The target is a peptidase C58 YopT-type domain-containing protein from Gammaproteobacteria, and the sequence used may be a single domain of it.

Target sequence: MSIRALAEEHGGKRTNKFNQSKGLSQNWRHLIPESQGGVCGGLSLMWLSSRKSGLTQNVFEKRYAEPLFKYAERASQLGANNCLGGHQGIDNVANTLGLNKGSAKVTVSNTGMPKWIVKGPSKYVFIAVNGHAVAAEISGKVVNFFDPNYGQFKFPDTLKFVLFMQDYLTITNQTAAFLKFYR

The binder is a 63-residue minibinder with three helices.

Starting design: MKYTKKEIREMILEAFLEMLEEMIKRGVTLKEIKKISKMIFKYNGEQSKKKKKILEKFIKENS

A model of the two together, with the target as the first chain:
């Protein structure tokens, strides 16, 4: 079952198509070190930044995307004076992109993590799973979900998203690692 | 450790200007550049004052 079909099964709809393997040149691969989930981590943070700023739903197709990522990488490394990667590296890139650090939930289960996404303290959620990174924006009852491999999906209510996300982790054979909540 | 805090802040300002220059070269509109820059300014304190001056000069020179 495709991720698009799974989303539709739970009342969601793909609102933007995106595939980092096809939509990325070598130019994007330098943004996030391996310890930070690679390119998918950087793309997820860029997506959250675009949601917060109201710039566009197709941020990665815009001519400003690569210059903005390059700025975020350089400013993050300079601001940290030798960015170490990991949680600090993620927060440094997020802050450079205009996301305010909130809290994190470091230990979560696959069953519980989707509930923490929608009930957490912040609207913008970076979602780390084993070997991959995705993101969510919570707007009242509506959840916008972004996976750099499949695109953007809109769910009409948080319960439908929670059920989708639980099945998503099973179908993709992924394990929840941590959540970061940005304002 | 090899740079002072002041030097790092100035290098970040240089990186910001380079971002603006590259955006213009790629055909990004000044309207879009203003929106992107406002997002960055909201969360950067003192550096945002200096970035605003850089942006204002950049927009004037590219109008």
């Amino acid at each position: 079952m495709s991720i698009r079909a799974l989303a539709e099964e739970h009342g969601g709809k793909r609102t933007n198509k995106f595939n980092q393997s096809k939509g990325l040149s070598q130019n994007w691969r330098h943004l996030i070190p391996e310890s930070q989930g690679g390119v998918c981590g950087g793309l997820s943070l860029m997506w959250l930044s675009s949601r917060k700023s109201g710039l566009t739903q197709n941020v990665f197709e815009k001519r400003y995307a690569e210059p903005l990522f390059k700025y975020a990488e350089r400013a993050s490394q300079l601001g940290a004076n030798n960015c170490l990667g990991g949680h600090q590296g993620i927060d440094n890139v997020a802050n450079t992109l205009g996301l305010n650090k909130g809290s994190a939930k470091v230990t979560v289960s696959n069953t519980g993590m989707p509930k923490w996404i929608v009930k957490g303290p912040s609207k913008y959620v970076f979602i780390a799973v084993n070997g991959h990174a995705v993101a969510a924006e919570i707007s009242g009852k509506v959840v916008n979900f972004f996976d750099p491999n499949y695109g953007q999906f809109k769910f009409p209510d948080t319960l439908k998203f929670v059920l989708f996300m639980q099945d998503y982790l099973t179908i993709t054979n992924q394990t929840a690692a941590f959540l970061k909540f940005y304002r | 450790m090899k740079y002072t805090k002041k030097e790092i802040r100035e290098m970040i300002l240089e990186a910001f200007l380079e971002m603006l220059e590259e955006m213009i070269k790629r055909g990004v509109t000044l309207k879009e550049i203003k929106k992107i820059s406002k997002m960055i300014f909201k969360y950067n304190g003192e550096q945002s004052k200096k970035k605003k001056k850089i942006l204002e000069k950049f927009i004037k020179e590219n109008s």

The site is largely helical. Target residues Y64, P67, L68, Y71, A75 and L78 form a mostly nonpolar strip, bordered by the charged R63, E66 and R74, and binder helix 1 lies along it. Helix 2 covers the neighboring patch around target S49, S53 and L55, while helix 3 reaches target Y71. All structures and changes in binding described here come from computation, and none has been checked by experiment.

## Variant 1: position 35

The swap is K to E at position 35, in binder helix 2, where the lysine rests against target L55. It is predicted to boost binding and is carried forward.

E35 only grazes L55. Elsewhere, binder K42 gains contact with target K52, and binder R26 leaves target R63. These contacts do not clearly explain the gain, though a negative charge may suit a surface bearing K52 and R63.

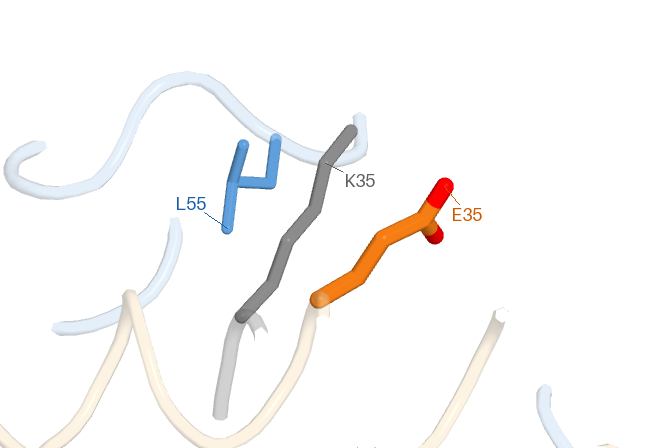
K to E at position 35 beside target L55, with the old side chain in gray, the new one in orange and target residues in blue. Dashes in these pictures mark polar contacts in a single prediction; the text counts only contacts that most of the models share.

## Variant 2: positions 2, 12 and 23

This variant combines K to F at position 2, I to T at position 12 and M to I at position 23. K2, ahead of helix 1, brushes target N81. Within the helix, I12 contacts target A75 and L78, and M23 contacts Y64, P67 and L68. The variant is expected to be a much weaker binder.

No reliable placement emerges. A small polar threonine and a branched isoleucine may fit the nonpolar strip poorly, but the swaps cannot be judged separately.

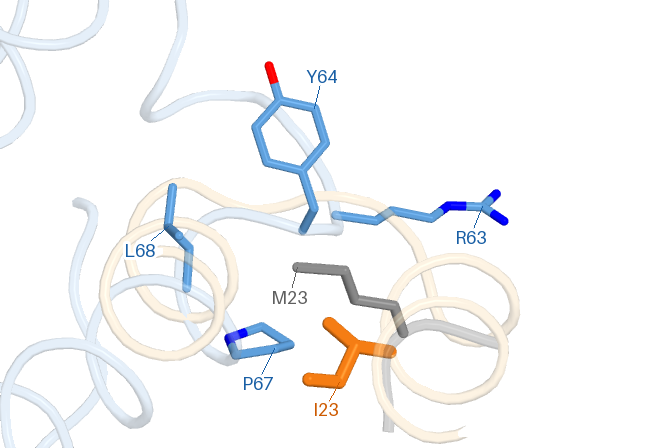
M to I at position 23, overlaid on the earlier design's pose, with target R63, Y64, P67 and L68.

## Variant 3: positions 8, 40 and 43

The swaps are I to Q at position 8, I to F at position 40 and Y to H at position 43. I8 in helix 1 touches target L78 and N81, I40 in helix 2 touches L68, and the loop residue Y43 hydrogen-bonds to N100. The modelled interface deteriorates sharply.

The binder moves. Q8 hydrogen-bonds to target N92 and the L78 backbone, F40 meets T96, and H43 merely skims N100. Binder I12 loses target A75 and binder M23 loses L68, suggesting that the new contacts do not repay the displacement of helix 1.

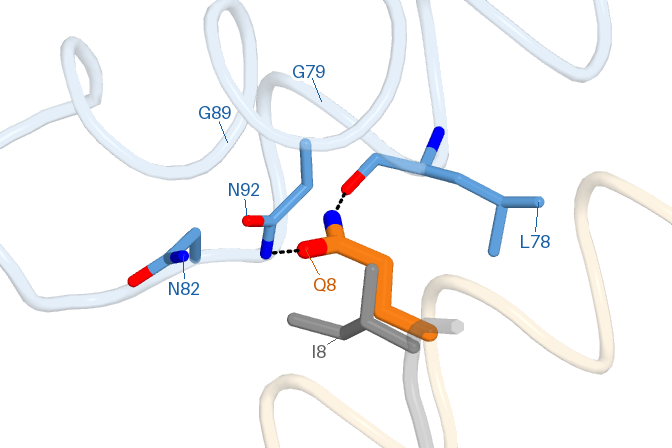
I to Q at position 8, with the old binder overlaid on the new pose, near target L78, G79 and N92.

## Variant 4: positions 8, 39 and 43

Here the changes are I to K at position 8, M to V at position 39 and Y to K at position 43. I8 lies against target L78 and N81, M39 in helix 2 against S49, S50, S53 and L55, and Y43 bonds to N100. The combination is computed to be favorable and becomes the best design so far.

K8 keeps the L78 contact and hydrogen-bonds to N81, as suits a nonpolar stem with a polar tip. V39 sits against target K52, S53 and G98, while K43 has no lasting partner. Binder E32 now touches target L55 and hydrogen-bonds to N58. The smaller valine may let helix 2 settle differently, although the credit belongs to the set.

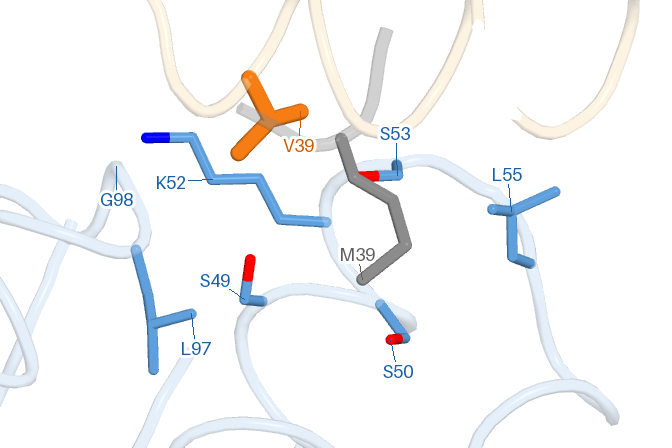
M to V at position 39, with target S49, S50, K52, S53, L55 and G98.

## Variant 5: positions 8, 26 and 35

This variant has K to N at position 8, R to Q at position 26 and E to Y at position 35. K8 engages target L78 and N81, and E35 touches L55. R26, at the end of helix 1, contacts target R63 and P67 and forms a salt bridge with E66. The swaps are predicted to diminish binding.

The binder is repositioned, with N8 bonding to target N92 and the L78 backbone. Q26 retains only P67, and Y35 grazes L55 and Y64. Losing the salt bridge may contribute, as may the separation of binder F16 from target Y71.

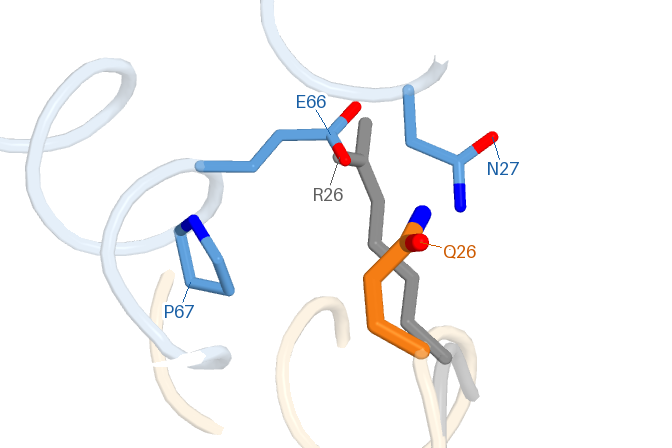
R to Q at position 26, with the old binder overlaid on the new pose, near target E66 and P67.

## Variant 6: positions 12, 32 and 39

The swaps are I to M at position 12, E to F at position 32 and V to E at position 39. I12 covers target A75 and L78, E32 in helix 2 engages L55 and N58, and V39 meets K52, S53 and G98. Together they are predicted to impair binding severely.

The complex cannot be modelled with confidence. Phenylalanine cannot keep the hydrogen bond to N58, and a charge at 39 may be costly to bury, but either explanation is tentative.

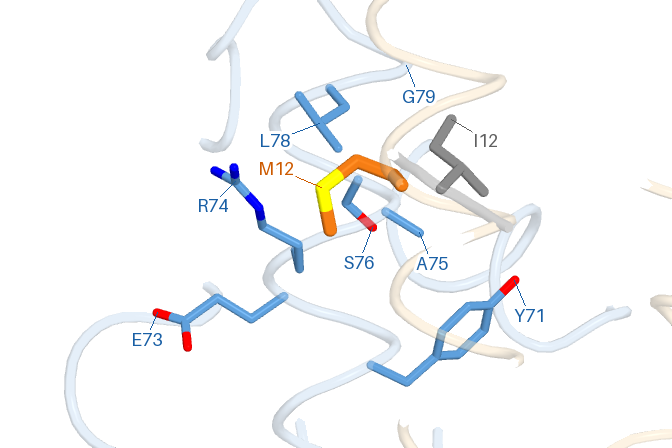
I to M at position 12, overlaid on the earlier design's pose, with target Y71, R74, A75 and L78.

## Variant 7: positions 11 and 36

Two side chains shrink: M to V at position 11 and I to V at position 36. M11 in helix 1 touches target L78, and I36 in helix 2 touches S49 and Y64. The pair is computed to be strongly unfavorable.

V11 still reaches L78, but V36 keeps only Y64. Binder E32 loses target L55 and N58, and binder V39 loses K52. The shorter side chains probably fill the interface less well, loosening helix 2.

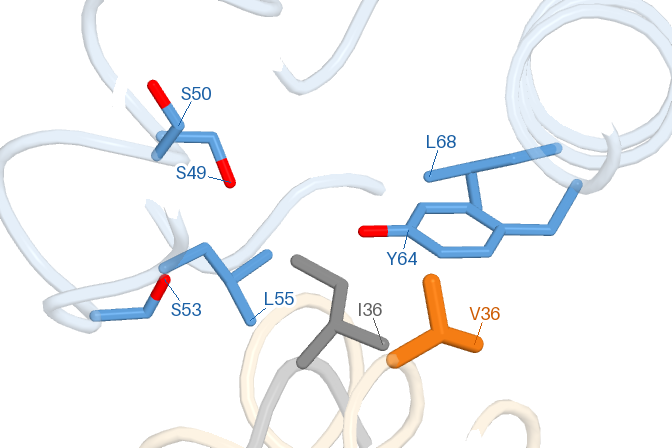
I to V at position 36, with target S49, L55, Y64 and L68.

## Variant 8: positions 8, 40 and 42

The changes are K to R at position 8, I to K at position 40 and K to M at position 42. K8 contacts target L78 and N81, I40 now lies against Y71 and L97, and the loop residue K42 brushes N95. Predicted binding falls steeply.

R8 hydrogen-bonds to N81 and the L78 backbone, but K40 and M42 make only glancing contacts. Binder E32 and E35 both leave target L55. A charge in place of the nonpolar I40 is a plausible cause.

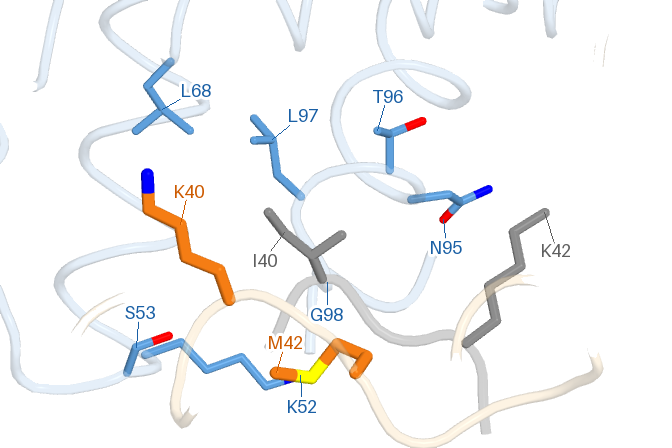
I to K at position 40 and K to M at position 42, with target K52, S53, L97 and G98.

## Variant 9: positions 23 and 35

This variant pairs M to R at position 23 with E to A at position 35. M23 nestles among target Y64, P67 and L68, and E35 rests on L55. A far weaker binder is expected.

No dependable pose is found. Arginine would bring a positive charge into a nonpolar patch near target R63, which seems unfavorable, though the alanine may also matter.

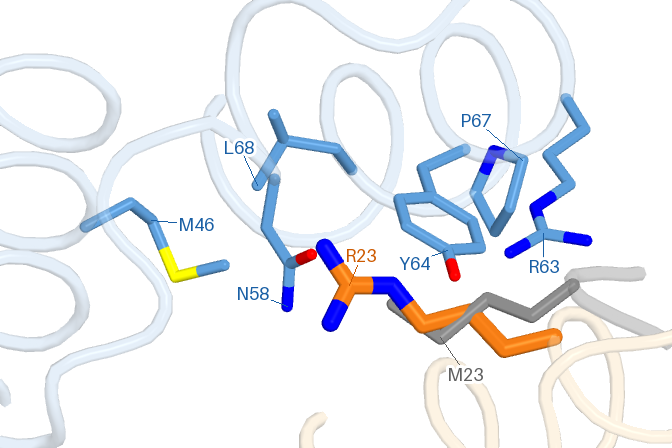
M to R at position 23, with target R63, Y64, P67 and L68.

## Variant 10: position 40

The only swap is I to N at position 40, where isoleucine contacts target Y71 and L97. The modelled interface deteriorates greatly.

N40 touches target S53 instead, and binder E32 loses target L55. Because the swap stands alone, the decline can be assigned to this position. A short polar amide presumably cannot replace isoleucine against an aromatic ring and a leucine.

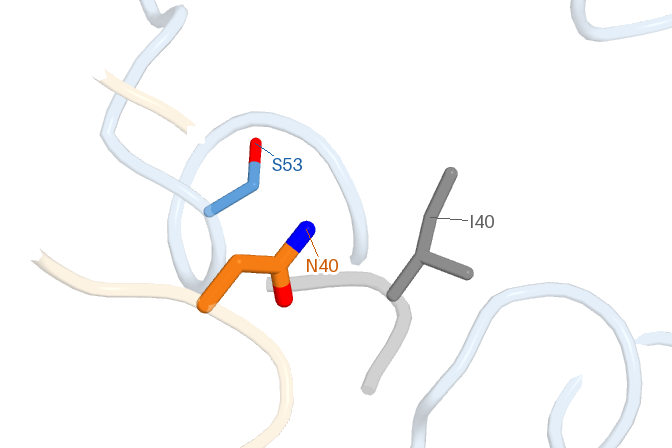
I to N at position 40, with the old binder overlaid on the new pose, beside target S53.

## Variant 11: positions 12 and 40

The swaps are I to S at position 12 and I to W at position 40. I12 sits on target A75 and L78, and I40 on Y71 and L97. They are predicted to diminish binding drastically.

The binder's placement becomes uncertain. Serine may leave a gap under helix 1, while tryptophan may be too bulky under helix 2.

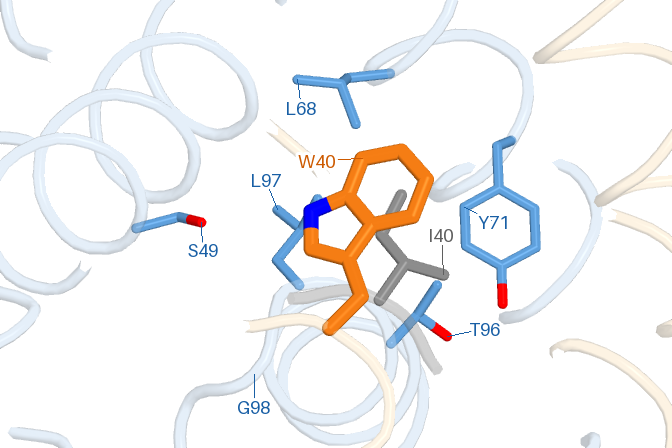
I to W at position 40, with target L68, Y71, T96 and L97.

## Variant 12: positions 8 and 35

Here K to F at position 8 accompanies E to H at position 35. K8 touches target L78 and hydrogen-bonds to N81, and E35 touches L55. The result is computed to be unfavorable.

F8 keeps L78 but cannot bond to N81, and H35 hardly reaches L55. The binder shifts, and its G27 backbone loses a hydrogen bond to target R63. These lost polar contacts may account for the decline.

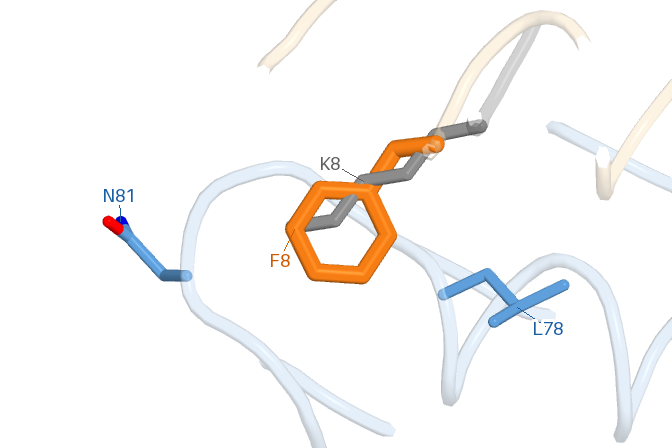
K to F at position 8, with target L78 and N81.

## Variant 13: positions 42 and 51

The swaps are K to Q at position 42 and K to Q at position 51. K42 skims target N95, and K51 in helix 3 hydrogen-bonds to target Y71. The pair is predicted to improve binding, making this the best design so far.

Q51 preserves the bond to Y71, and Q42 lightly touches target K52, G98 and N100. The contacts change too little to explain the gain. Shedding positive charge near target K52 is one possibility.

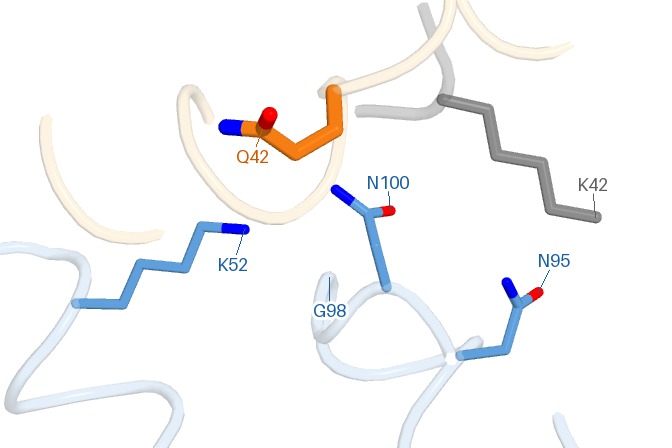
K to Q at position 42, with target K52, N95, G98 and N100.

## Variant 14: positions 19 and 26

This variant carries M to F at position 19 and R to Y at position 26. M19, in the middle of helix 1, contacts target P67, L68 and Y71. R26 contacts R63 and P67 and pairs with E66. It is expected to bind much more weakly.

No trustworthy arrangement is obtained. A rigid ring may not fit where the flexible methionine does, and tyrosine cannot form the salt bridge.

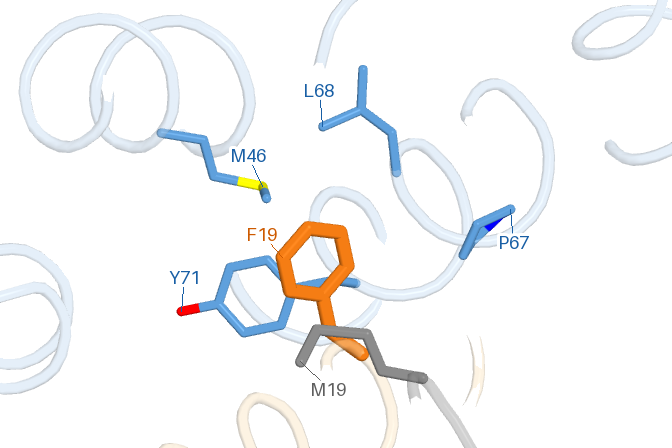
M to F at position 19, with target M46, P67, L68 and Y71.

## Variant 15: positions 1, 8 and 19

The changes are M to L at position 1, K to M at position 8 and M to V at position 19. M1 has no regular target partner, K8 engages target L78 and N81, and M19 spans P67, L68 and Y71. The set is computed to be highly unfavorable.

The binder again lacks a reliable position. Valine may be too short to span the same patch, and methionine at 8 lacks lysine's hydrogen-bonding tip.

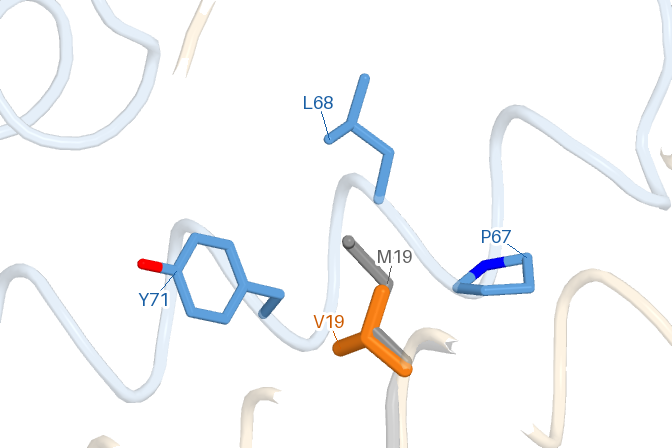
M to V at position 19, overlaid on the earlier design's pose, with target P67, L68 and Y71.

## Variant 16: positions 36 and 42

The swaps are I to N at position 36 and Q to Y at position 42. I36 now lies against target Y64 and L68, while Q42 grazes K52, G98 and N100. They are predicted to impair binding heavily.

The model settles on no convincing complex. An amide facing two hydrophobic target residues is the likelier problem, although the tyrosine cannot be excluded.

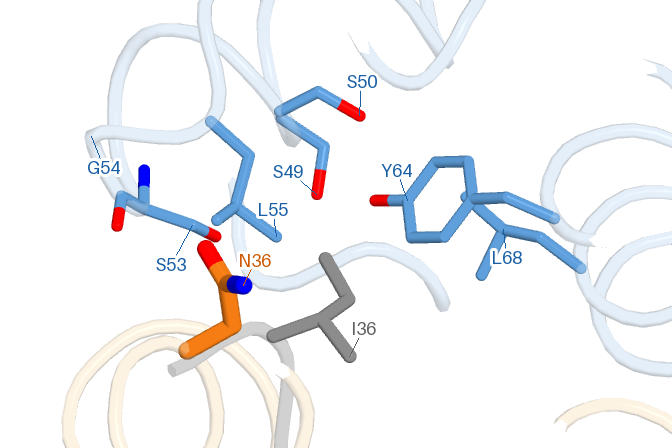
I to N at position 36, overlaid on the earlier design's pose, with target L55, Y64 and L68.

## Variant 17: positions 26 and 39

This variant joins R to N at position 26 with V to M at position 39, the starting residue there. R26 touches target R63 and P67 and bridges to E66, and V39 meets K52, S53 and G98. The modelled interface deteriorates.

N26 hydrogen-bonds to the R63 backbone but gives up the salt bridge. M39 reaches inward to target M46, V59 and L68, among others, while binder E32 loses target L55 and N58. This echoes variant 4 and suggests that methionine at 39 interferes with the seating of E32.

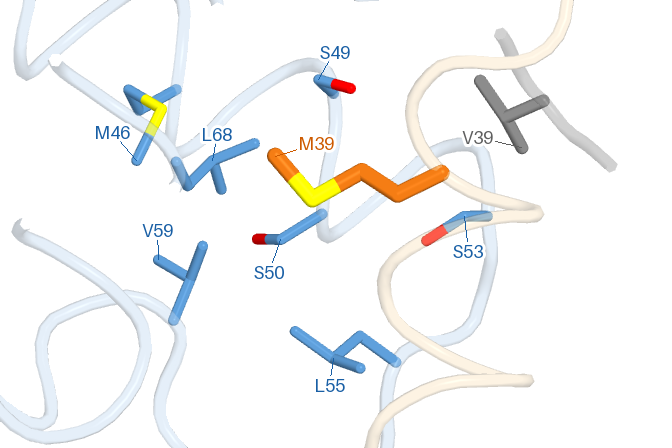
V to M at position 39, with target M46, S49, S53, V59 and L68.

## Variant 18: positions 8 and 15

The swaps are K to R at position 8 and A to E at position 15. K8 contacts target L78 and bonds to N81, and A15 in helix 1 sits against Y71 and R74. The variant is expected to be a far weaker binder.

E15 forms a salt bridge with R74, and R8 hydrogen-bonds to the L78 backbone in place of N81. Binder E32, however, loses target L55 and N58. The larger side chains may unseat the binder at a cost the salt bridge does not cover.

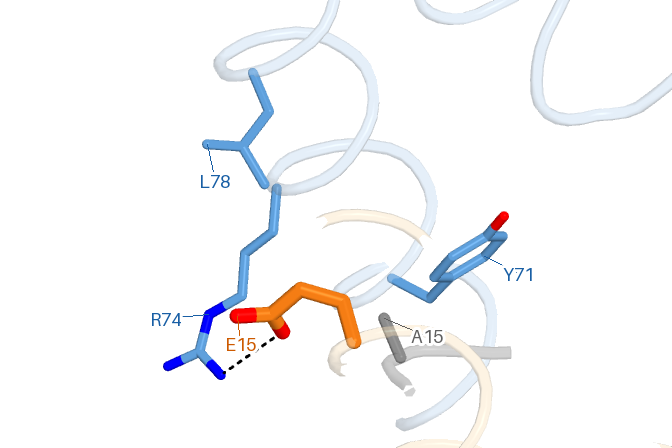
A to E at position 15, with target Y71, R74 and L78.

## The final design

The best design overall is variant 13, which carries K8, E35, V39, Q42, K43 and Q51. Its interface is modelled with confidence, and it is predicted to bind much better than the starting design.

Final sequence: MKYTKKEKREMILEAFLEMLEEMIKRGVTLKEIKEISKVIFQKNGEQSKKQKKILEKFIKENS

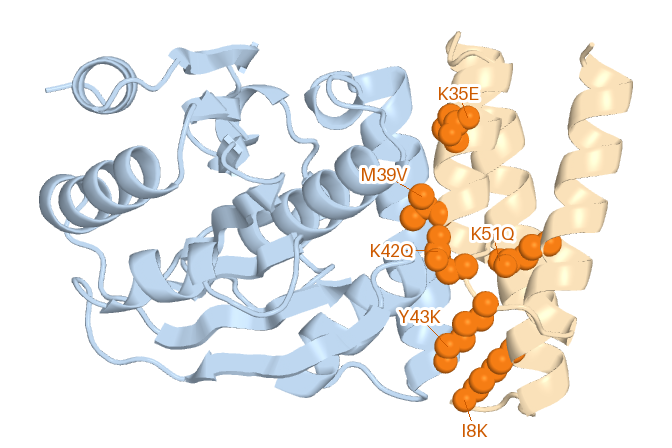
The whole final complex, with the target in pale blue, the binder in pale orange and side chains that differ from the start as orange spheres.

## What the target wants

The predictions favor a nonpolar face on binder helix 1, with M11, I12, A15, F16, M19 and M23 covering the target strip from Y64 to L78. Small alanine appears suited to position 15, and flexible methionine to 19 and 23. Long, polar-tipped residues hold the ends, with binder K8 bonding to target N81 and binder R26 pairing with target E66.

On helix 2, they favor isoleucine at 36 and 40, against target Y64, L68, Y71 and L97, along with a compact valine at 39. Glutamate is favored at 35, as is an E32 that can reach target L55 and N58. Glutamines at 42 and 51 are favored as a pair, with Q51 keeping the hydrogen bond to target Y71.

The predictions argue against polar or charged residues in the nonpolar core, against shrinking its side chains or replacing them with bulky rings, and against new contacts that displace either helix. Only positions 35 and 40 are tested alone, so the other preferences are inferred from contacts and combined swaps.